Side-chain replacements in a nanobody against an MmcQ/YjbR family protein

A tryptophan on a loop stands out in this site on an MmcQ/YjbR family DNA-binding protein. Nearly all the rest of the site lies on strands, where three more tryptophans sit among other aromatic rings and several lysines.

Target sequence: MDARAVQDLVLRLPGAEEHEGWAGQPAYKVRKKGFAYLSEDESTLFLKALREEQQAMIAENPEVYASWWESGRFGWLSIDLAGADDEEVAELITEAWRLNAPKYLIAQLEPE

Starting nanobody: EVQLVESGGGLVQAGGSLRLSCVASGIEFGLALMAWYRQPPGNERDWVATIDPEGTYYADSVKGRFTVSRDNAKNTLYLQMNSLEPEDTATYYCWDNFDDIWGQGTLVTVSS

Predicted complex (target, then binder):
Amino acid sequence: MDARAVQDLVLRLPGAEEHEGWAGQPAYKVRKKGFAYLSEDESTLFLKALREEQQAMIAENPEVYASWWESGRFGWLSIDLAGADDEEVAELITEAWRLNAPKYLIAQLEPE
Amino acid sequence: EVQLVESGGGLVQAGGSLRLSCVASGIEFGLALMAWYRQPPGNERDWVATIDPEGTYYADSVKGRFTVSRDNAKNTLYLQMNSLEPEDTATYYCWDNFDDIWGQGTLVTVSS
């Protein structure tokens, strides 16, 4: 999966917006809360996750998934987009959005 | 509720130093992606410095003079400002990117 595919997936999610990071890199938010960020060279995707899911993904494929940050019940995944399975990343993007999205926006999501 | 409170501003002569603090409360991810911005009188907010899990980043106008840091145990973000110039006069704000929350600001006045 590449950065354009990530952008396309994110912007189909209800209420998702693209914001510009301090160095111009894409940041994706819903209700002003970040759930996905791209690295400057757009090769790496950072996604919000529950800490248990973060740890499980890293354990299953440590060459693709790594820890970006951890605090409380959350852990951010670092994802090598070139090595990642496209369908798996799409599910992780949707779950990251769901962690921040209010119920009325989640109700608008018809396809996964 | 997420809150950010800046302190440490004041009046200082050119060439002097100040250390700003930003104390965070209610944040779930700690201080993972935080920034300092400043608003000179009568102007828009300008980016000053960012800290993320991978490093620190600075606007060209402050490189070599300012240092951003954090103490995660105290939920506190710092901005060490050295070799201050009158052009550094501004209200300084901290910003939590994950929650899109701003502090109320602390005024720094640099006299010549």

Every structure here is a prediction, and every effect on binding is computed from the modelled interface rather than measured. Residues are numbered sequentially along each chain, not by an antibody scheme. Each round makes one replacement in the running best, which at first is the starting nanobody, and is compared with it.

Round 1. Serine in place of Phe98, in the binder's CDR3, ranks lower. The phenylalanine rests against the target's Tyr37, Trp68 and Trp76, and its backbone hydrogen-bonds to that of target Gly34. The serine variant has no reliable modelled position, but so small a side chain probably leaves this aromatic cluster unfilled. Phe98 stays.

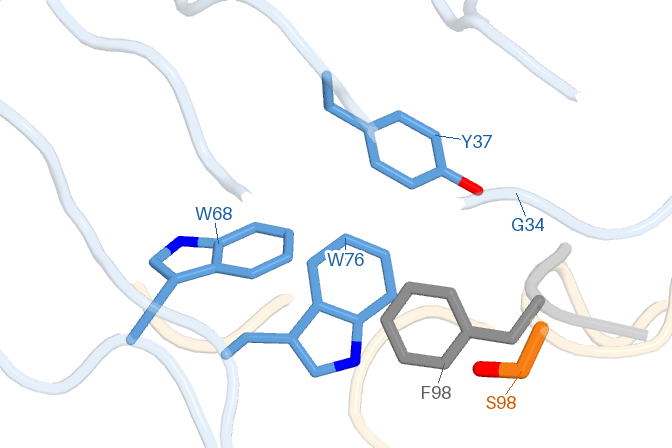
Serine (new, orange) in place of Phe98 (old, gray), overlaid on the earlier pose, with target Gly34, Tyr37, Trp68 and Trp76 in blue. These views use one predicted model apiece and draw its polar contacts as dashes; the text goes by what most predictions agree on, which may be fewer bonds.

Round 2. With tyrosine in place of Asp99 in CDR3, predicted affinity is much lower. The aspartate only grazes the target's Lys32 and Lys33, and the variant cannot be placed with confidence, so contacts explain little. A negative charge may suit these lysines better than a bulky neutral ring. Asp99 is kept.

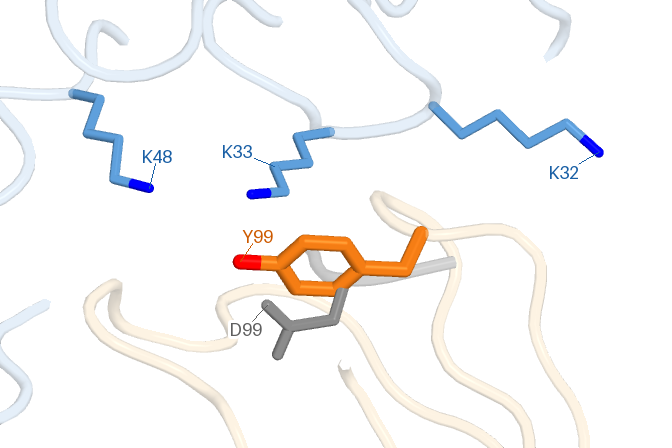
Tyrosine in place of Asp99, with target Lys32, Lys33 and Lys48.

Round 3. Leucine in place of Phe29, in CDR1, is computed to be strongly unfavorable. The ring lies against the target's Lys48, Phe74 and Trp76, while the backbone hydrogen-bonds to target Trp69. No dependable complex emerges for leucine, whose branched end may fit this surface poorly despite being hydrophobic. The running best is unchanged.

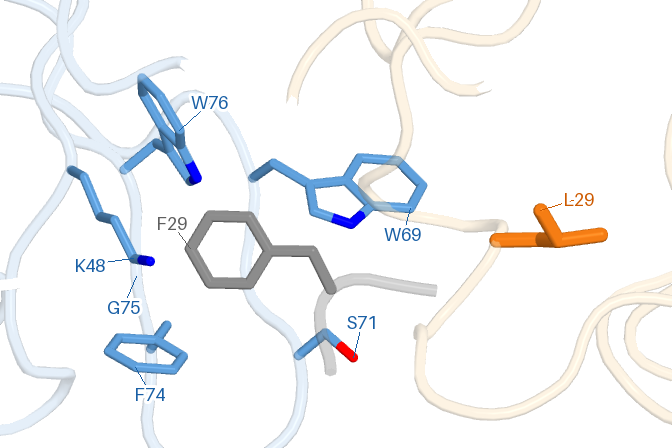
Leucine in place of Phe29, overlaid on the earlier pose, with target Lys48, Trp69, Phe74 and Trp76.

Round 4. Phenylalanine in place of Tyr57, in CDR2, ranks about the same. Either ring leans on Trp22, the target's loop tryptophan, which suggests that the hydroxyl contributes little. With no gain, Tyr57 remains.

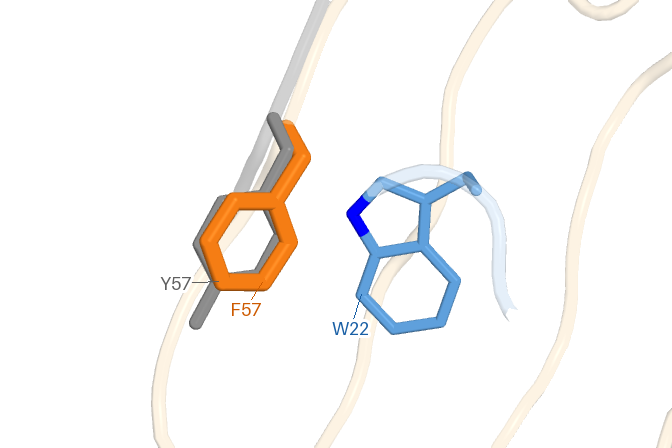
Phenylalanine in place of Tyr57, with target Trp22.

Round 5. For asparagine in place of Asp100, in CDR3, the predicted effect is strongly negative. The aspartate sits against the target's Lys32, whereas the variant's position is uncertain. Asparagine keeps the size but alters both charge and hydrogen bonding, and the contacts do not reveal which matters. The replacement is dropped.

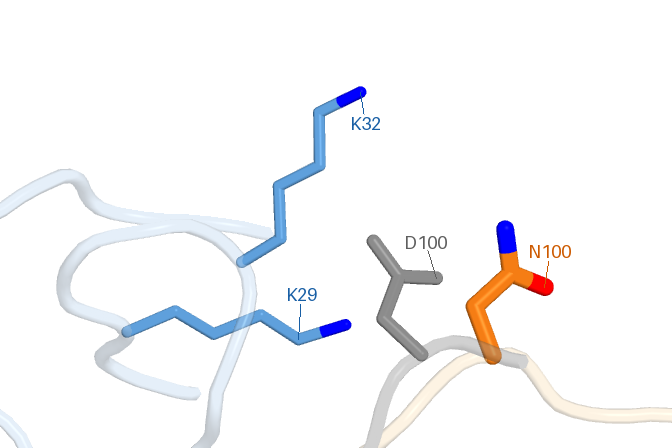
Asparagine in place of Asp100, with target Lys29 and Lys32.

Round 6. Leucine in place of Tyr57, in CDR2, ranks far lower and is discarded. Tyrosine contacts the target's Trp22, while leucine yields no trustworthy arrangement. Since phenylalanine is tolerated here, the likely requirement is a flat aromatic ring against the indole.

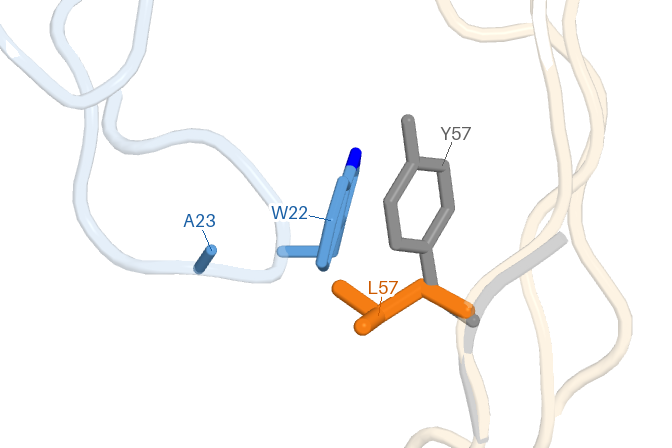
Leucine in place of Tyr57, overlaid on the earlier pose, with target Trp22 and Ala23.

Round 7. With threonine in place of Phe29 in CDR1, predicted affinity is higher. Threonine gives up the ring's contacts with target Lys48 and Phe74, but keeps the backbone bond to Trp69 and both touches and hydrogen-bonds to Trp76. Nearby, binder Glu28 loses its backbone bond to target Ser71. The new polar contact, which leucine cannot offer, may explain why these two smaller residues fare so differently. Thr29 enters the running best.

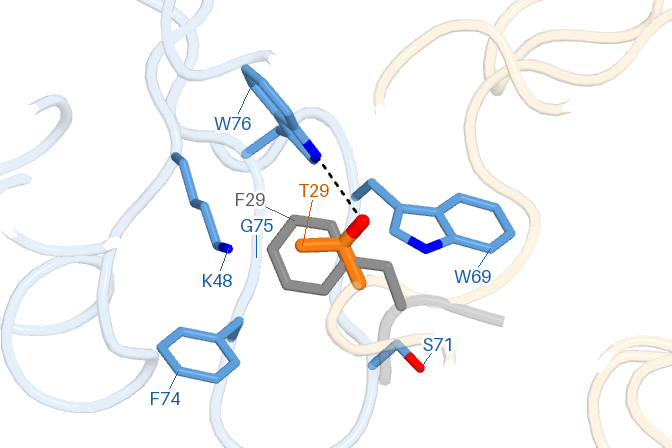
Threonine in place of Phe29, with target Lys48, Trp69, Ser71, Phe74 and Trp76.

Round 8. Aspartate in place of Glu54, in CDR2, is computed to be highly unfavorable. Glutamate lies against the target's Trp68. With aspartate the nanobody shifts, and the shorter side chain meets target Ser39 and Phe46 and hydrogen-bonds to the backbone of Glu40. Binder Leu31, Ala32 and Pro53 gain contacts with target Trp69, Trp76 and Tyr37, respectively. However, binder Glu28 loses its contact with target Phe74 and the salt bridge it makes to Lys48 in the running best, and binder Thr29 loses its backbone bond to Trp69. The gains apparently fail to cover the losses, and Glu54 stays.

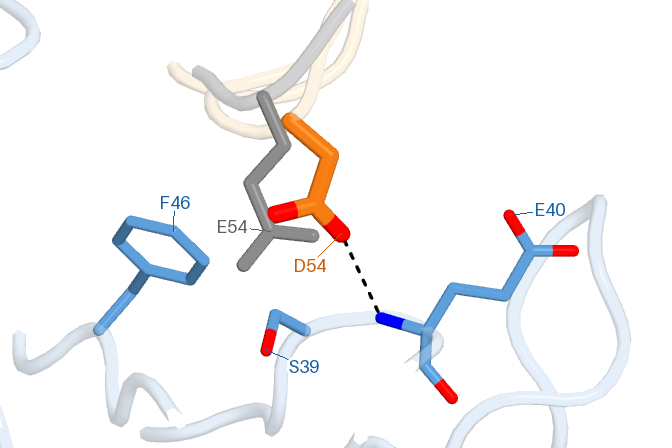
Aspartate in place of Glu54, with the earlier binder overlaid on the variant's pose beside target Ser39, Glu40 and Phe46.

Round 9. Tryptophan in place of Phe98, in CDR3, ranks far lower. Phenylalanine nests among the target's Tyr37, Trp68 and Trp76, but the larger ring gives no convincing complex. Together with the serine result, this suggests a space sized for a single ring. Phe98 is retained.

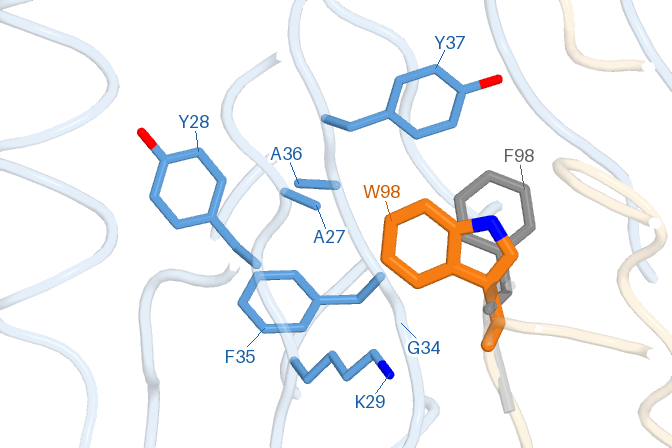
Tryptophan in place of Phe98, with target Ala27, Lys29, Gly34 and Tyr37.

Round 10. The predicted effect of histidine in place of Thr50, in CDR2, is negative. Both residues touch the target's Trp22, but with histidine, binder Leu33 gains a contact with that tryptophan and binder Tyr57 loses one. Trading away an aromatic partner plausibly accounts for the cost, so the running best keeps Thr50.

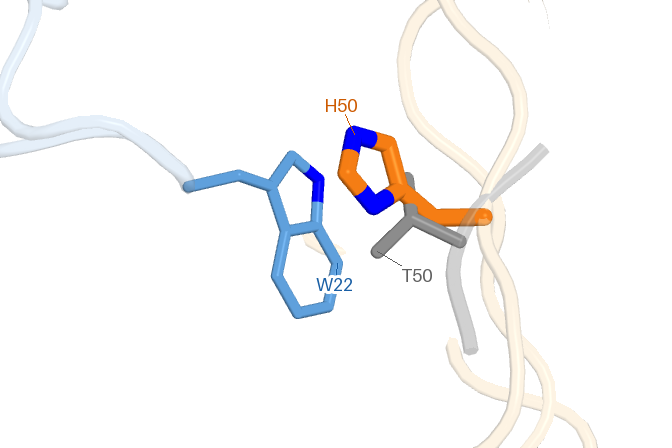
Histidine in place of Thr50, with target Trp22.

Round 11. Tyrosine in place of Thr50 gives much lower predicted affinity. Threonine fits beside the target's Trp22, whereas the tyrosine variant cannot be positioned reliably. Both rings tried at this CDR2 position do worse, the larger more so, which points to crowding. Thr50 again remains.

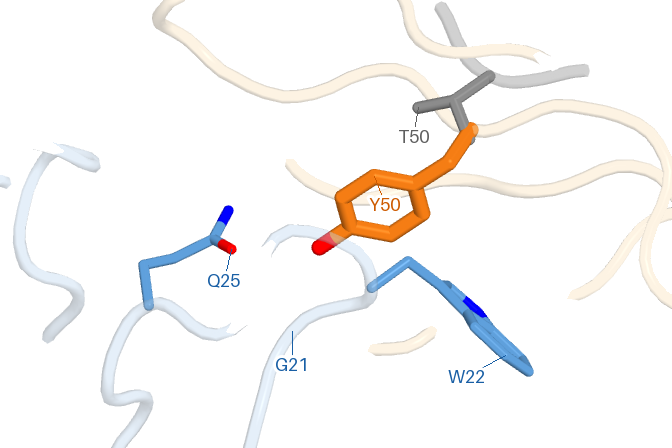
Tyrosine in place of Thr50, with target Gly21, Trp22 and Gln25.

Round 12. Arginine in place of Thr29, in CDR1, is computed to be very unfavorable. Threonine hydrogen-bonds to the target's Trp69 and Trp76, while arginine's contacts are unresolved. A long, positive side chain may be ill suited near target Lys33 and Lys48. Thr29 is kept.

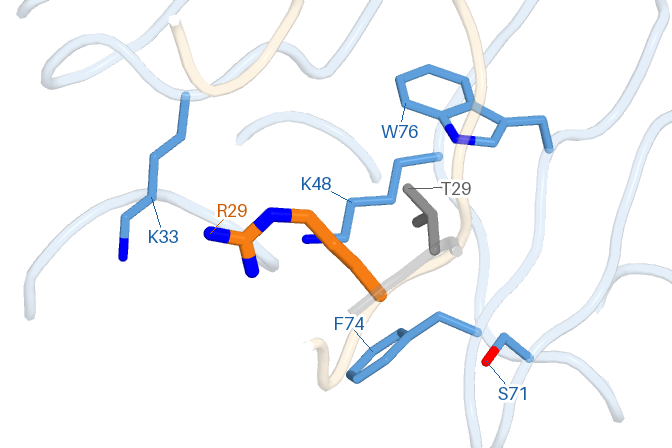
Arginine in place of Thr29, with target Lys33, Lys48, Phe74 and Trp76.

Round 13. Tyrosine in place of Leu31, in CDR1, ranks far lower and is set aside. Leucine only brushes the target's Trp69, and the variant has no dependable placement. The contacts do not explain the drop, though a change in the loop's shape is possible.

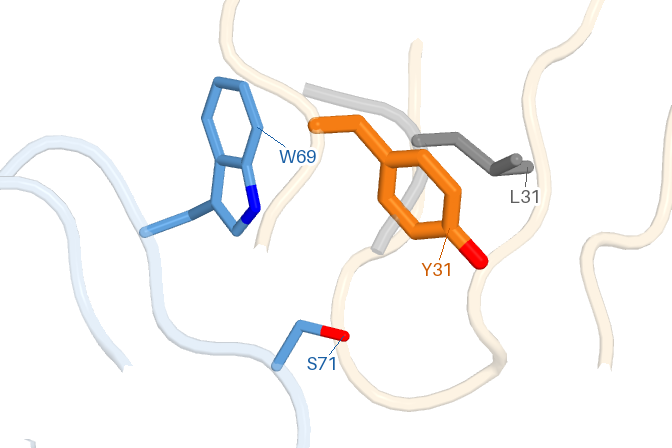
Tyrosine in place of Leu31, with target Trp69 and Ser71.

Round 14. With arginine in place of Pro53 in CDR2, the predicted effect is strongly negative. Proline lies against the target's Trp68 and Trp69, and no reliable complex is found for arginine. The compact, rigid ring probably suits these indoles and may also steady the binder's loop. Pro53 stays.

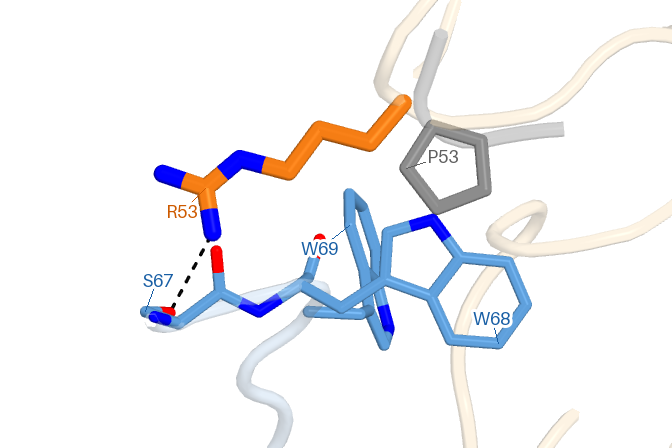
Arginine in place of Pro53, with target Ser67, Trp68 and Trp69.

Round 15. Phenylalanine in place of Asn97, in CDR3, ranks far higher. In the running best, asparagine offers just a backbone hydrogen bond to the target's Lys29. Phenylalanine keeps it and settles against target Glu20, Gly21, Ala27, Lys29 and Tyr37. Binder Thr29 and Gly30 lose their backbone bonds to target Trp69 and Ser71, but covering this broad patch seems to outweigh that. Phe97 is carried forward with Thr29.

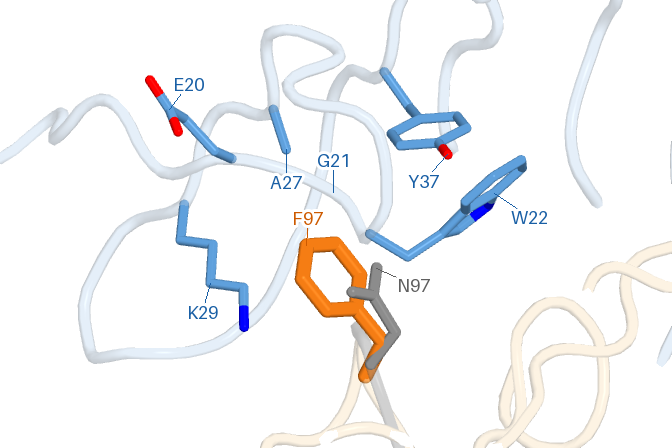
Phenylalanine in place of Asn97, with target Glu20, Gly21, Ala27, Lys29 and Tyr37.

Round 16. Serine in place of Asp100, in CDR3, is computed to be favorable. It preserves aspartate's contact with the target's Lys32 and adds hydrogen bonds to that residue's backbone and to target Lys29. Serine is neutral too, so lost charge alone is unlikely to explain the asparagine result, although that round precedes Thr29 and Phe97. A short hydroxyl may simply have better geometry here. Ser100 is adopted.

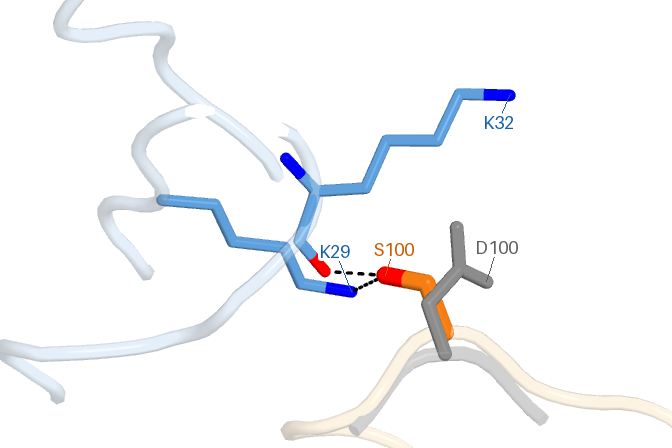
Serine in place of Asp100, with target Lys29 and Lys32.

The best design overall combines Thr29, Phe97 and Ser100. It ranks far higher than the starting nanobody, and its interface is predicted with confidence.

Final nanobody: EVQLVESGGGLVQAGGSLRLSCVASGIETGLALMAWYRQPPGNERDWVATIDPEGTYYADSVKGRFTVSRDNAKNTLYLQMNSLEPEDTATYYCWDFFDSIWGQGTLVTVSS

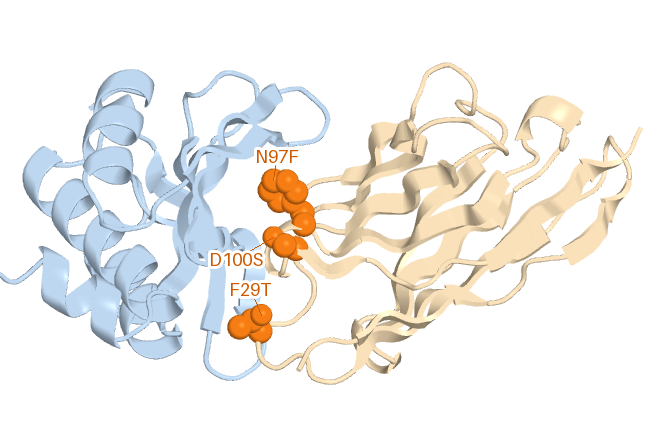
The whole final complex, with the target pale blue, the binder pale orange and the side chains that differ from the start as orange spheres.

In CDR3, the predictions favor phenylalanines at 97 and 98, the first covering the patch around the target's Ala27 and the second meeting its Tyr37, Trp68 and Trp76. Polar residues follow to engage the target's lysines: Asp99, which forms a salt bridge with Lys33 in the final model, and a small hydrogen-bonding serine at 100.

In CDR1 they favor threonine at 29, though the reason is tentative. In the final model it touches target Lys48 and Phe74 instead of Trp76, and the backbone bonds from binder Thr29 and Gly30 are restored. In CDR2 they favor a small residue at 50 and an aromatic ring at 57, which join framework Trp47 around the target's Trp22, along with Pro53 and Glu54 against the target's Trp68.

The predictions disfavor the larger rings tried at binder positions 31, 50, 98 and 99, arginine at 29 or 53, and serine at 98. They also warn against assuming that a similar residue is safe, since leucine at 29 or 57, aspartate at 54 and asparagine at 100 all sharply lower predicted affinity.